Engineer: The target is a bacterial DUF433 domain-containing protein.

Target sequence: MPELEPTPQSIWQYLVSRPHPWRKQLYVKGRRLLASTVWQDMQLNTLSPEEAAENFSLPIAAVNEIIRYCEANHELIKMEAEEERYRLEQQGVRVESQAAS

Starting binder: SVYELEFRFFEIKRLVRENKYEEAIERLEELKKKYPELAKYFDTLIAIVKLAKEVSKKDPKKRLFGRAGSKELREKRKEWNKIQEEILEAIEDQ

This is the structural model for those sequences.
């Protein structure tokens, strides 16, 4: 008979946090692969979950979890992408300005 | 840092999706200069961008990063993603 667990130990079976100075989104366990990288690649290339699983060498269950995580955390992922873009632009502007001077 | 590199790959993929192939190649050449020990990987990525450019000349609906890709572009997209991860892992291990 199946056993029901009333309180799961972890919401995410395939995703973990990794230390980062300001990024909080999750990575795929055992990989240097952001969940959002898979999710955004699926949207950019219009991949099915099965195609993404093949593309990234992931179990289909992991891809399905990535989709759920990224949809639930869409605003966090968006904000972090914008923050990264802003930081790189500020660094590029300062470097180019100093070189021109 | 590996985090800055992750962002640069996102921007390069965006440039390719927008048909800005020469800008994408320029960004890959800059990364190749910064990481000369990974030059063969960046040369492969540059070759993939050049192939995508040639394919798009014949059929603008066929895109390296998009739904209307050919089987050849699909295999090259898979190769891109694998190489990108290998580069990121190599840089983090430093």
């Amino acid at each position: 008979m199946p056993e029901l667990e009333p309180t799961p130990q972890s919401i995410w079976q395939y995703l973990v946090s990794r230390p980062h100075p300001w990024r909080k989104q999750l990575y795929v366990k055992g990989r240097r692969l952001l969940a959002s990288t898979v999710w955004q690649d699926m949207q950019l290339n219009t991949l099915s979950p099965e195609e993404a699983a093949e593309n990234f060498s992931l179990p289909i269950a992991a891809v399905n979890e990535i989709i759920r995580y990224c949809e639930a955390n869409h605003e966090l992922i968006k904000m972090e992408a914008e923050e990264e873009r802003y930081r790189l632009e500020q660094q590029g502007v300062r470097v180019e300005s100093q070189a021109a001077s | 840092s590996v985090y800055e590199l992750e962002f640069r790959f996102f921007e390069i993929k965006r440039l390719v999706r927008e048909n800005k192939y020469e800008e994408a190649i320029e960004r890959l050449e800059e990364l190749k200069k910064k990481y000369p020990e990974l030059a063969k990987y960046f040369d492969t990525l540059i070759a993939i961008v050049k192939l995508a450019k040639e394919v798009s000349k014949k059929d603008p609906k066929k895109r390296l990063f998009g739904r209307a890709g050919s089987k050849e572009l699909r295999e090259k997209r898979k190769e891109w993603n694998k190489i990108q991860e290998e580069i990121l892992e190599a840089i983090e291990d430093q």

Analyst: All structures and binding outcomes here are computed predictions, not measurements.

Engineer: What does R67H do in the first step?

Analyst: Predicted binding is essentially unchanged. Arg67, in a binder loop, rests against the target's Thr46, whereas the shorter histidine only grazes it. That contact seems to contribute little, and the starting sequence remains the working design.

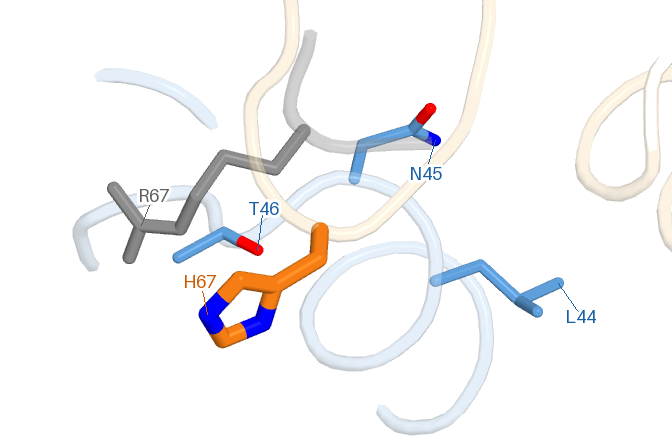
R67H is shown with the old side chain in gray, the new one in orange, and target residues Leu44, Asn45 and Thr46 in blue. Throughout, dashed lines are the polar contacts of just the one model drawn; the discussion ignores those that don't recur across predictions.

Engineer: What about E11F, in the binder's first helix?

Analyst: It is predicted to be neutral and is not kept. Glu11 has no consistent partner on the target, and phenylalanine only brushes the target's Arg94, Val95 and Glu96. The ring adds nonpolar surface but apparently buries little of it.

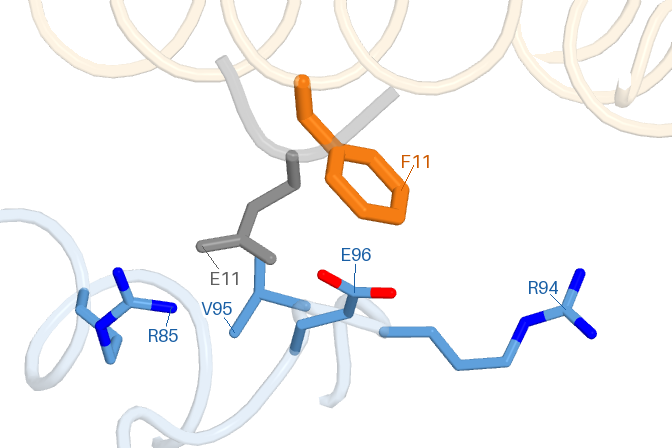
E11F is shown with target residues Arg85, Arg94, Val95 and Glu96.

Engineer: And E11L at the same position?

Analyst: Predicted binding is improved, and E11L enters the working design. Leucine settles against the target's Val95, making a hydrophobic contact that glutamate lacks. Further along the helix, the binder's Val2, Tyr3 and Glu6 gain contacts with the target's Arg32, Tyr27 and Leu34, respectively. Since phenylalanine brings no benefit, shape probably matters here as well as hydrophobicity.

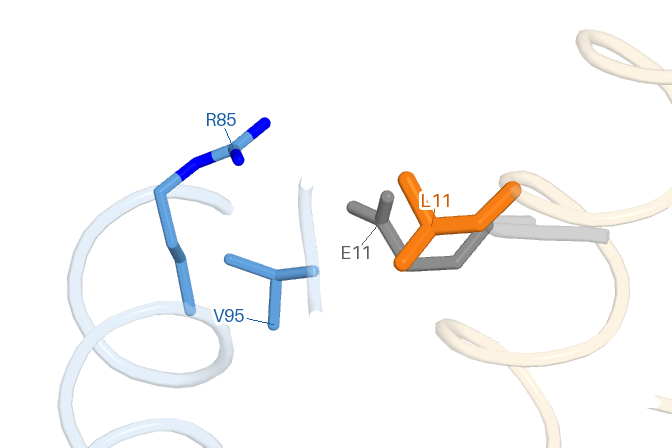
E11L appears beside target residues Arg85 and Val95.

Engineer: How does R14L/E30L fare?

Analyst: The pair is predicted to be neutral, so neither is kept. In the first helix, replacing Arg14 removes a positive charge near the target's Arg85, but the leucine hardly reaches the target's Leu44. Binder position 30, in the second helix, has no lasting target contact either way. The binder also loses Leu11's packing against target Val95 and Lys20's hydrogen bond to target Ser97, while its Arg27 no longer sits near the like-charged target Arg94. Reduced repulsion and lost contacts may cancel out.

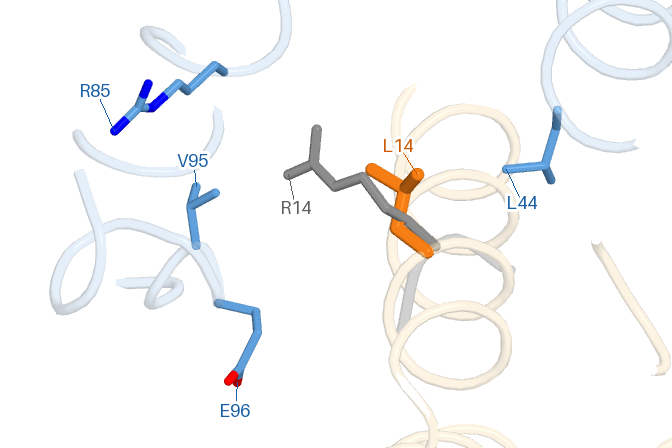
R14L is shown with target residues Leu44, Arg85, Val95 and Glu96.

Engineer: What happens with V2L/R8G?

Analyst: This is a poorer predicted binder, and it is set aside. In the working design's first helix, Val2 lies against the target's Arg32, and Arg8 against the target's Leu88 and Val93. The variant cannot be placed reliably on the target, so its contacts are unknown. Glycine removes the carbon chain that arginine offers to nonpolar neighbors and tends to destabilize helices. That is a plausible cause, but its effect cannot be separated from that of V2L.

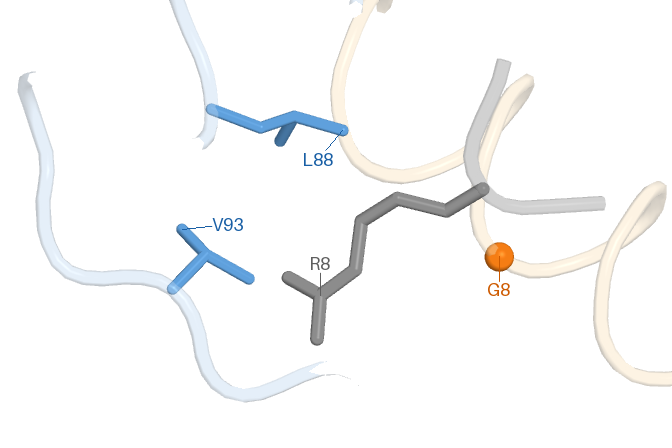
R8G is shown with target residues Leu88 and Val93.

Engineer: What does L15P do?

Analyst: Predicted binding is about the same, and Leu15 stays. This first-helix leucine contacts the target's Ser97, which proline only skims. Packing also disappears between binder Val2 and target Arg32, and between binder Arg27 and target Arg94. Proline usually disrupts a helix, and the contacts do not explain why it is tolerated here.

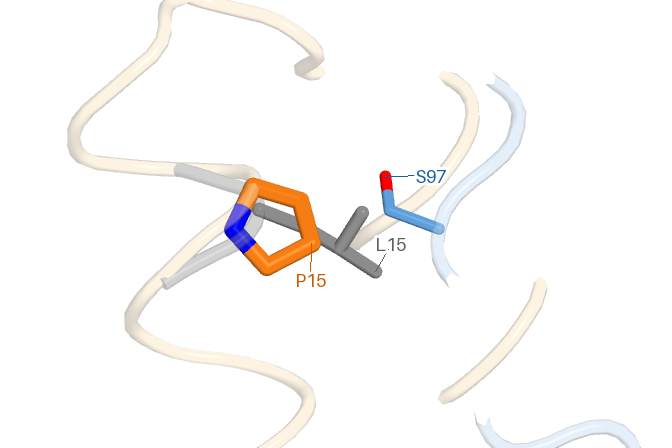
L15P appears beside the target's Ser97.

Engineer: And Y3F, near the start of that helix?

Analyst: The substitution is predicted to be neutral and is not carried forward. Phenylalanine keeps tyrosine's contacts with the target's His20, Arg23 and Tyr27 and adds Leu34, suggesting that the ring does most of the work. Elsewhere, binder Leu15 loses contact with target Ser97, and binder Gly66 and Arg77 with target Asn45, at no evident net cost.

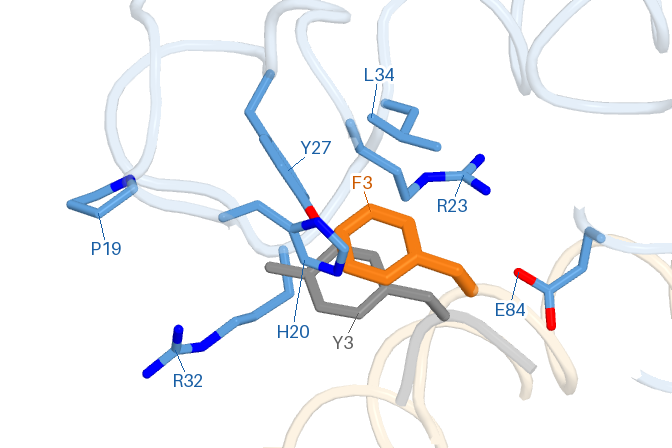
Y3F is shown among target residues including His20, Arg23, Tyr27 and Leu34.

Engineer: What comes of E6D?

Analyst: It gives a better predicted binder and joins E11L in the working design. Aspartate keeps the negative charge on a side chain one carbon shorter and still lies against the target's Leu34. In the same helix, Tyr3 gains a hydrogen bond to target Tyr27, and Lys13 gains packing against target Leu44. Meanwhile, binder Val2, Leu15 and Arg27 lose contacts with target Arg32, Ser97 and the Arg94 backbone, respectively. The shorter side chain may let the helix seat more favorably, though no single contact accounts for the gain.

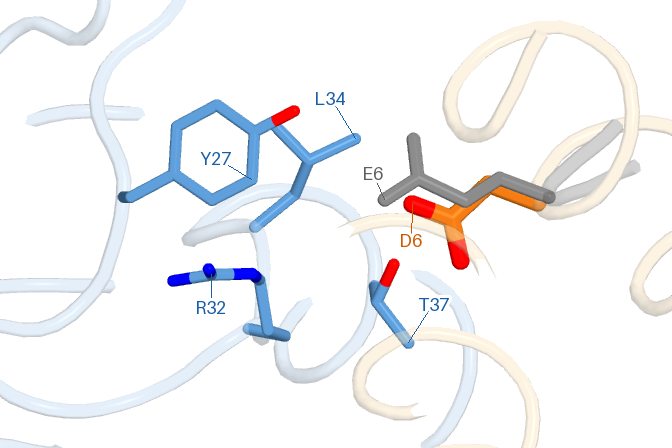
E6D is shown with target residues Tyr27, Arg32, Leu34 and Thr37.

Engineer: How about S56L, in the third helix?

Analyst: Predicted binding is reduced, so the binder keeps Ser56. Neither serine nor leucine engages the target consistently. The hydrogen bond from binder Tyr3 to target Tyr27 is lost, which could reflect an indirect shift, but there is no local contact to explain the result.

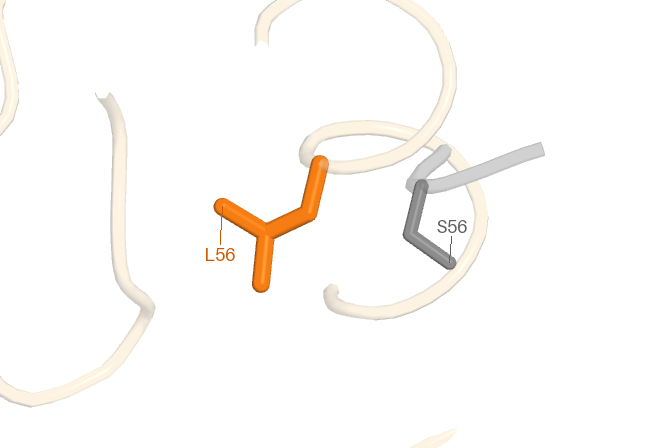
S56L is shown with no target residue close enough to draw.

Engineer: What is the effect of F7E?

Analyst: It is predicted to be strongly deleterious and is discarded. Phe7, in the binder's first helix, nestles against Ala81, Glu84, Arg85 and Leu88 on a target helix. With glutamate, no dependable bound arrangement emerges. The likely reason is that a broad nonpolar ring gives way to a charge that is costly to bury and could repel the target's Glu84.

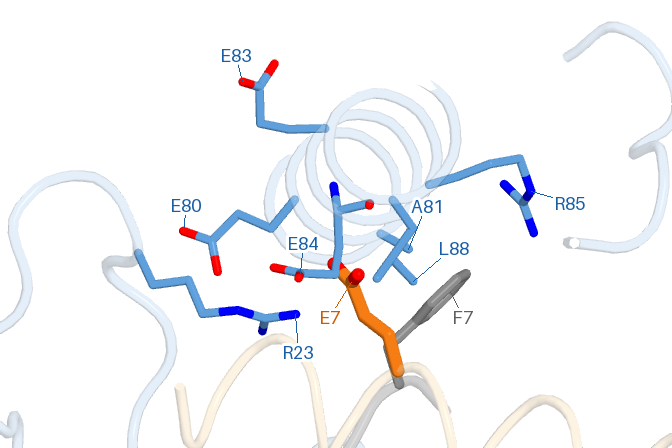
F7E is overlaid on the earlier design's pose, with target residues including Ala81, Glu84, Arg85 and Leu88.

Engineer: And K20Y?

Analyst: Predicted binding is unchanged, as is the working design. In this comparison, neither side chain at this binder loop position holds a steady contact with the target. Binder Tyr3 again loses its hydrogen bond to target Tyr27, this time without a penalty, so that bond alone is unlikely to decide an outcome.

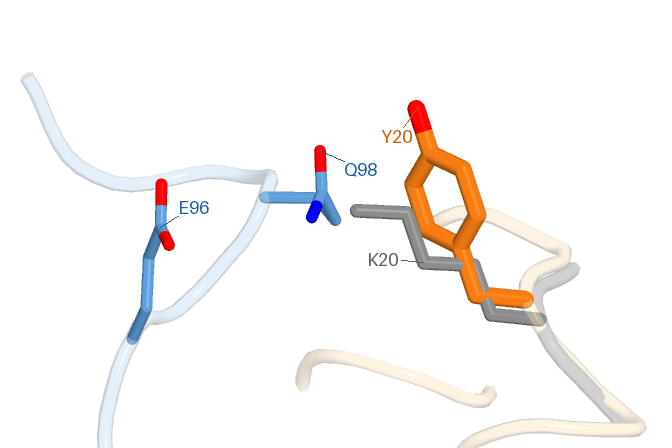
K20Y appears with target residues Glu96 and Gln98.

Engineer: What does F10Y/R17I do?

Analyst: The pair is predicted to be deleterious and is dropped. Both positions are in the binder's first helix. Tyrosine meets the target's Gln40 as phenylalanine does, while isoleucine keeps arginine's contact with target Leu44 and adds Asn45. Binder Lys78 gains packing against target Glu54, and binder Tyr3 loses its bond to target Tyr27. These changes do not clearly explain the decline, and neither substitution can be blamed alone.

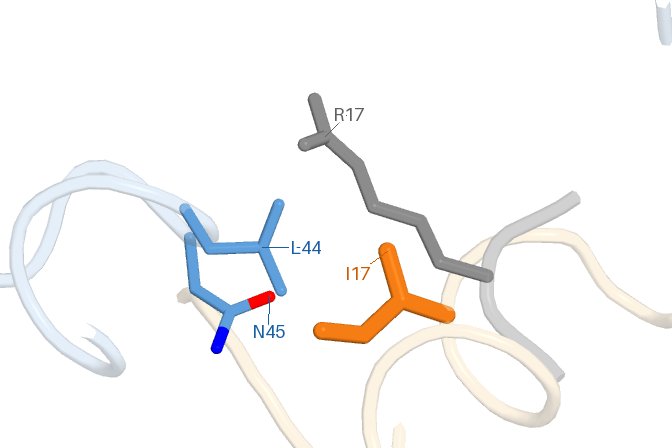
R17I is shown with target residues Leu44 and Asn45.

Engineer: How does L15R/E92L turn out?

Analyst: Predicted binding is reduced, and neither is kept. Binder Leu15 only grazes the target's Glu96, whereas arginine forms a salt bridge with it, and binder Arg14 is no longer close to the like-charged target Arg85. In the fourth helix, however, leucine at 92 gives up glutamate's salt bridge to target Arg18 while still touching target Arg32. Losing an acid beside these arginines may outweigh the gains, although the paired change leaves that uncertain.

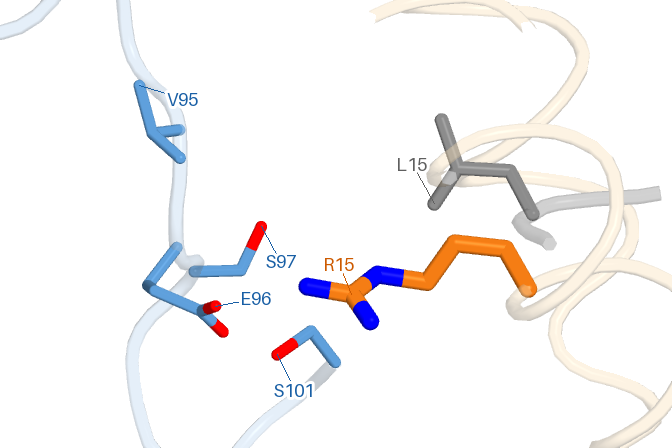
L15R is shown with target residues Val95, Glu96, Ser97 and Ser101.

Engineer: What about R17A/E92D?

Analyst: Predicted binding is greatly improved, and both enter the working design. Alanine at 17 preserves the contact with target Leu44 using a much smaller side chain. Aspartate at 92 keeps the salt bridge to target Arg18 and the packing against target Arg32, and now forms a salt bridge with Arg32 too. The target's Arg23 gains a salt bridge with binder Asp6 and a hydrogen bond with the backbone of binder Tyr3, which loses its bond to target Tyr27. Better charge pairing is a reasonable explanation, but the credit belongs to the two substitutions together.

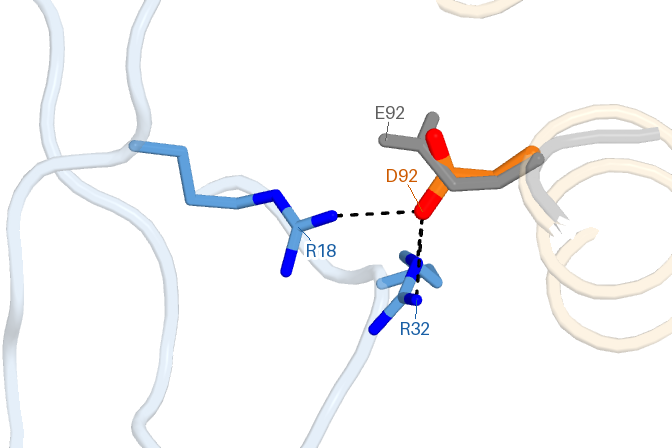
E92D appears beside target residues Arg18 and Arg32.

Engineer: What happens with K78Y, in the fourth helix?

Analyst: The result is a poorer predicted binder, so Lys78 stays. Lysine forms a salt bridge with the target's Glu54 and lies against its Asn55. Tyrosine retains the Asn55 contact and hydrogen-bonds to target Ser57, but cannot supply the charge. The salt bridge from binder Asp6 to target Arg23 also goes. These losses probably outweigh the new bond and any relief from binder Glu75 no longer being near target Glu54.

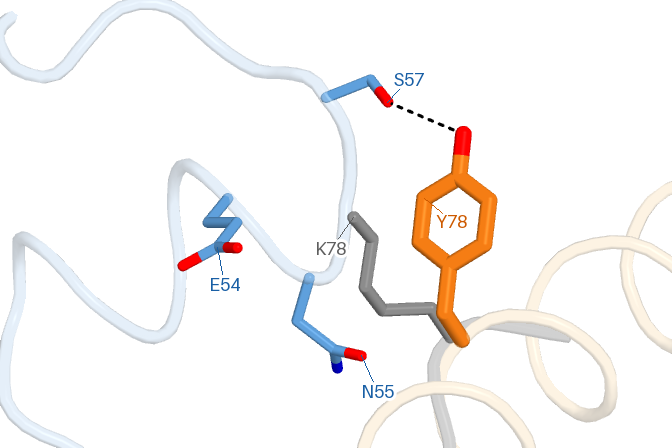
K78Y is shown with target residues Glu54, Asn55 and Ser57.

Engineer: And R67K/R74K?

Analyst: This step is predicted to be neutral and is not adopted. At binder loop position 67, either residue only brushes the target's Leu44, Asn45 and Thr46. In the fourth helix, lysine at 74 turns a marginal contact with target Glu54 into a salt bridge. It may add little because the charge is conserved and binder Lys78 already pairs with that glutamate.

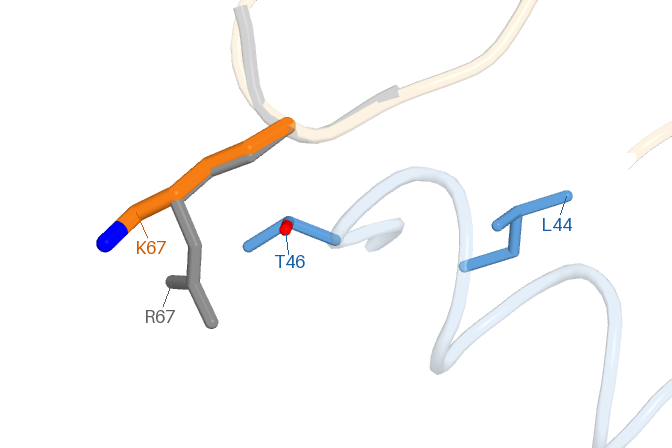
R67K appears with target residues Leu44 and Thr46.

Engineer: Which design is best overall?

Analyst: The one carrying E6D/E11L/R17A/E92D. It is a far better predicted binder than the start, and its interface is modelled with confidence.

Final sequence: SVYELDFRFFLIKRLVAENKYEEAIERLEELKKKYPELAKYFDTLIAIVKLAKEVSKKDPKKRLFGRAGSKELREKRKEWNKIQEEILEAIDDQ

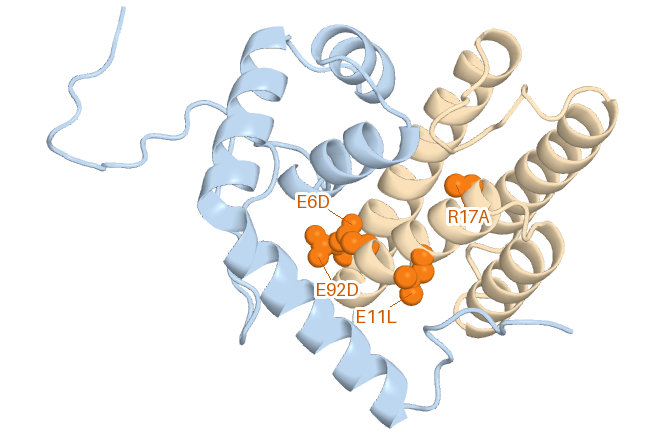
The whole final complex shows the target in pale blue and the binder in pale orange, with side chains that differ from the start as orange spheres.

Engineer: What does this target want from a binder?

Analyst: The predictions favor a first helix with well-fitted nonpolar side chains. Binder Phe7 covers the target helix from Ala81 to Leu88, and leucine at 11 fits against target Val95, where phenylalanine offers no gain. Around them, an aromatic ring at binder position 3 meets target His20, Arg8 meets target Leu88 and Val93, Phe10 meets target Gln40, and alanine at 17 suffices against target Leu44.

They also favor complementary charges. Binder Asp6 pairs with target Arg23, Glu85 with target Arg31, and Asp92 with target Arg18 and Arg32. Aspartate is preferred to glutamate at 6, and possibly at 92, where it comes together with R17A. The target's acidic Asp41 and Glu54 are met by binder Lys13 and Lys78.

The predictions argue against an acid at binder position 7, tyrosine at 78 and leucine at 56, and against the pairs V2L/R8G, F10Y/R17I and L15R/E92L. An extra contact alone is often not enough: they favor keeping the aromatic anchor and the salt bridges while adjusting side-chain length and shape around them.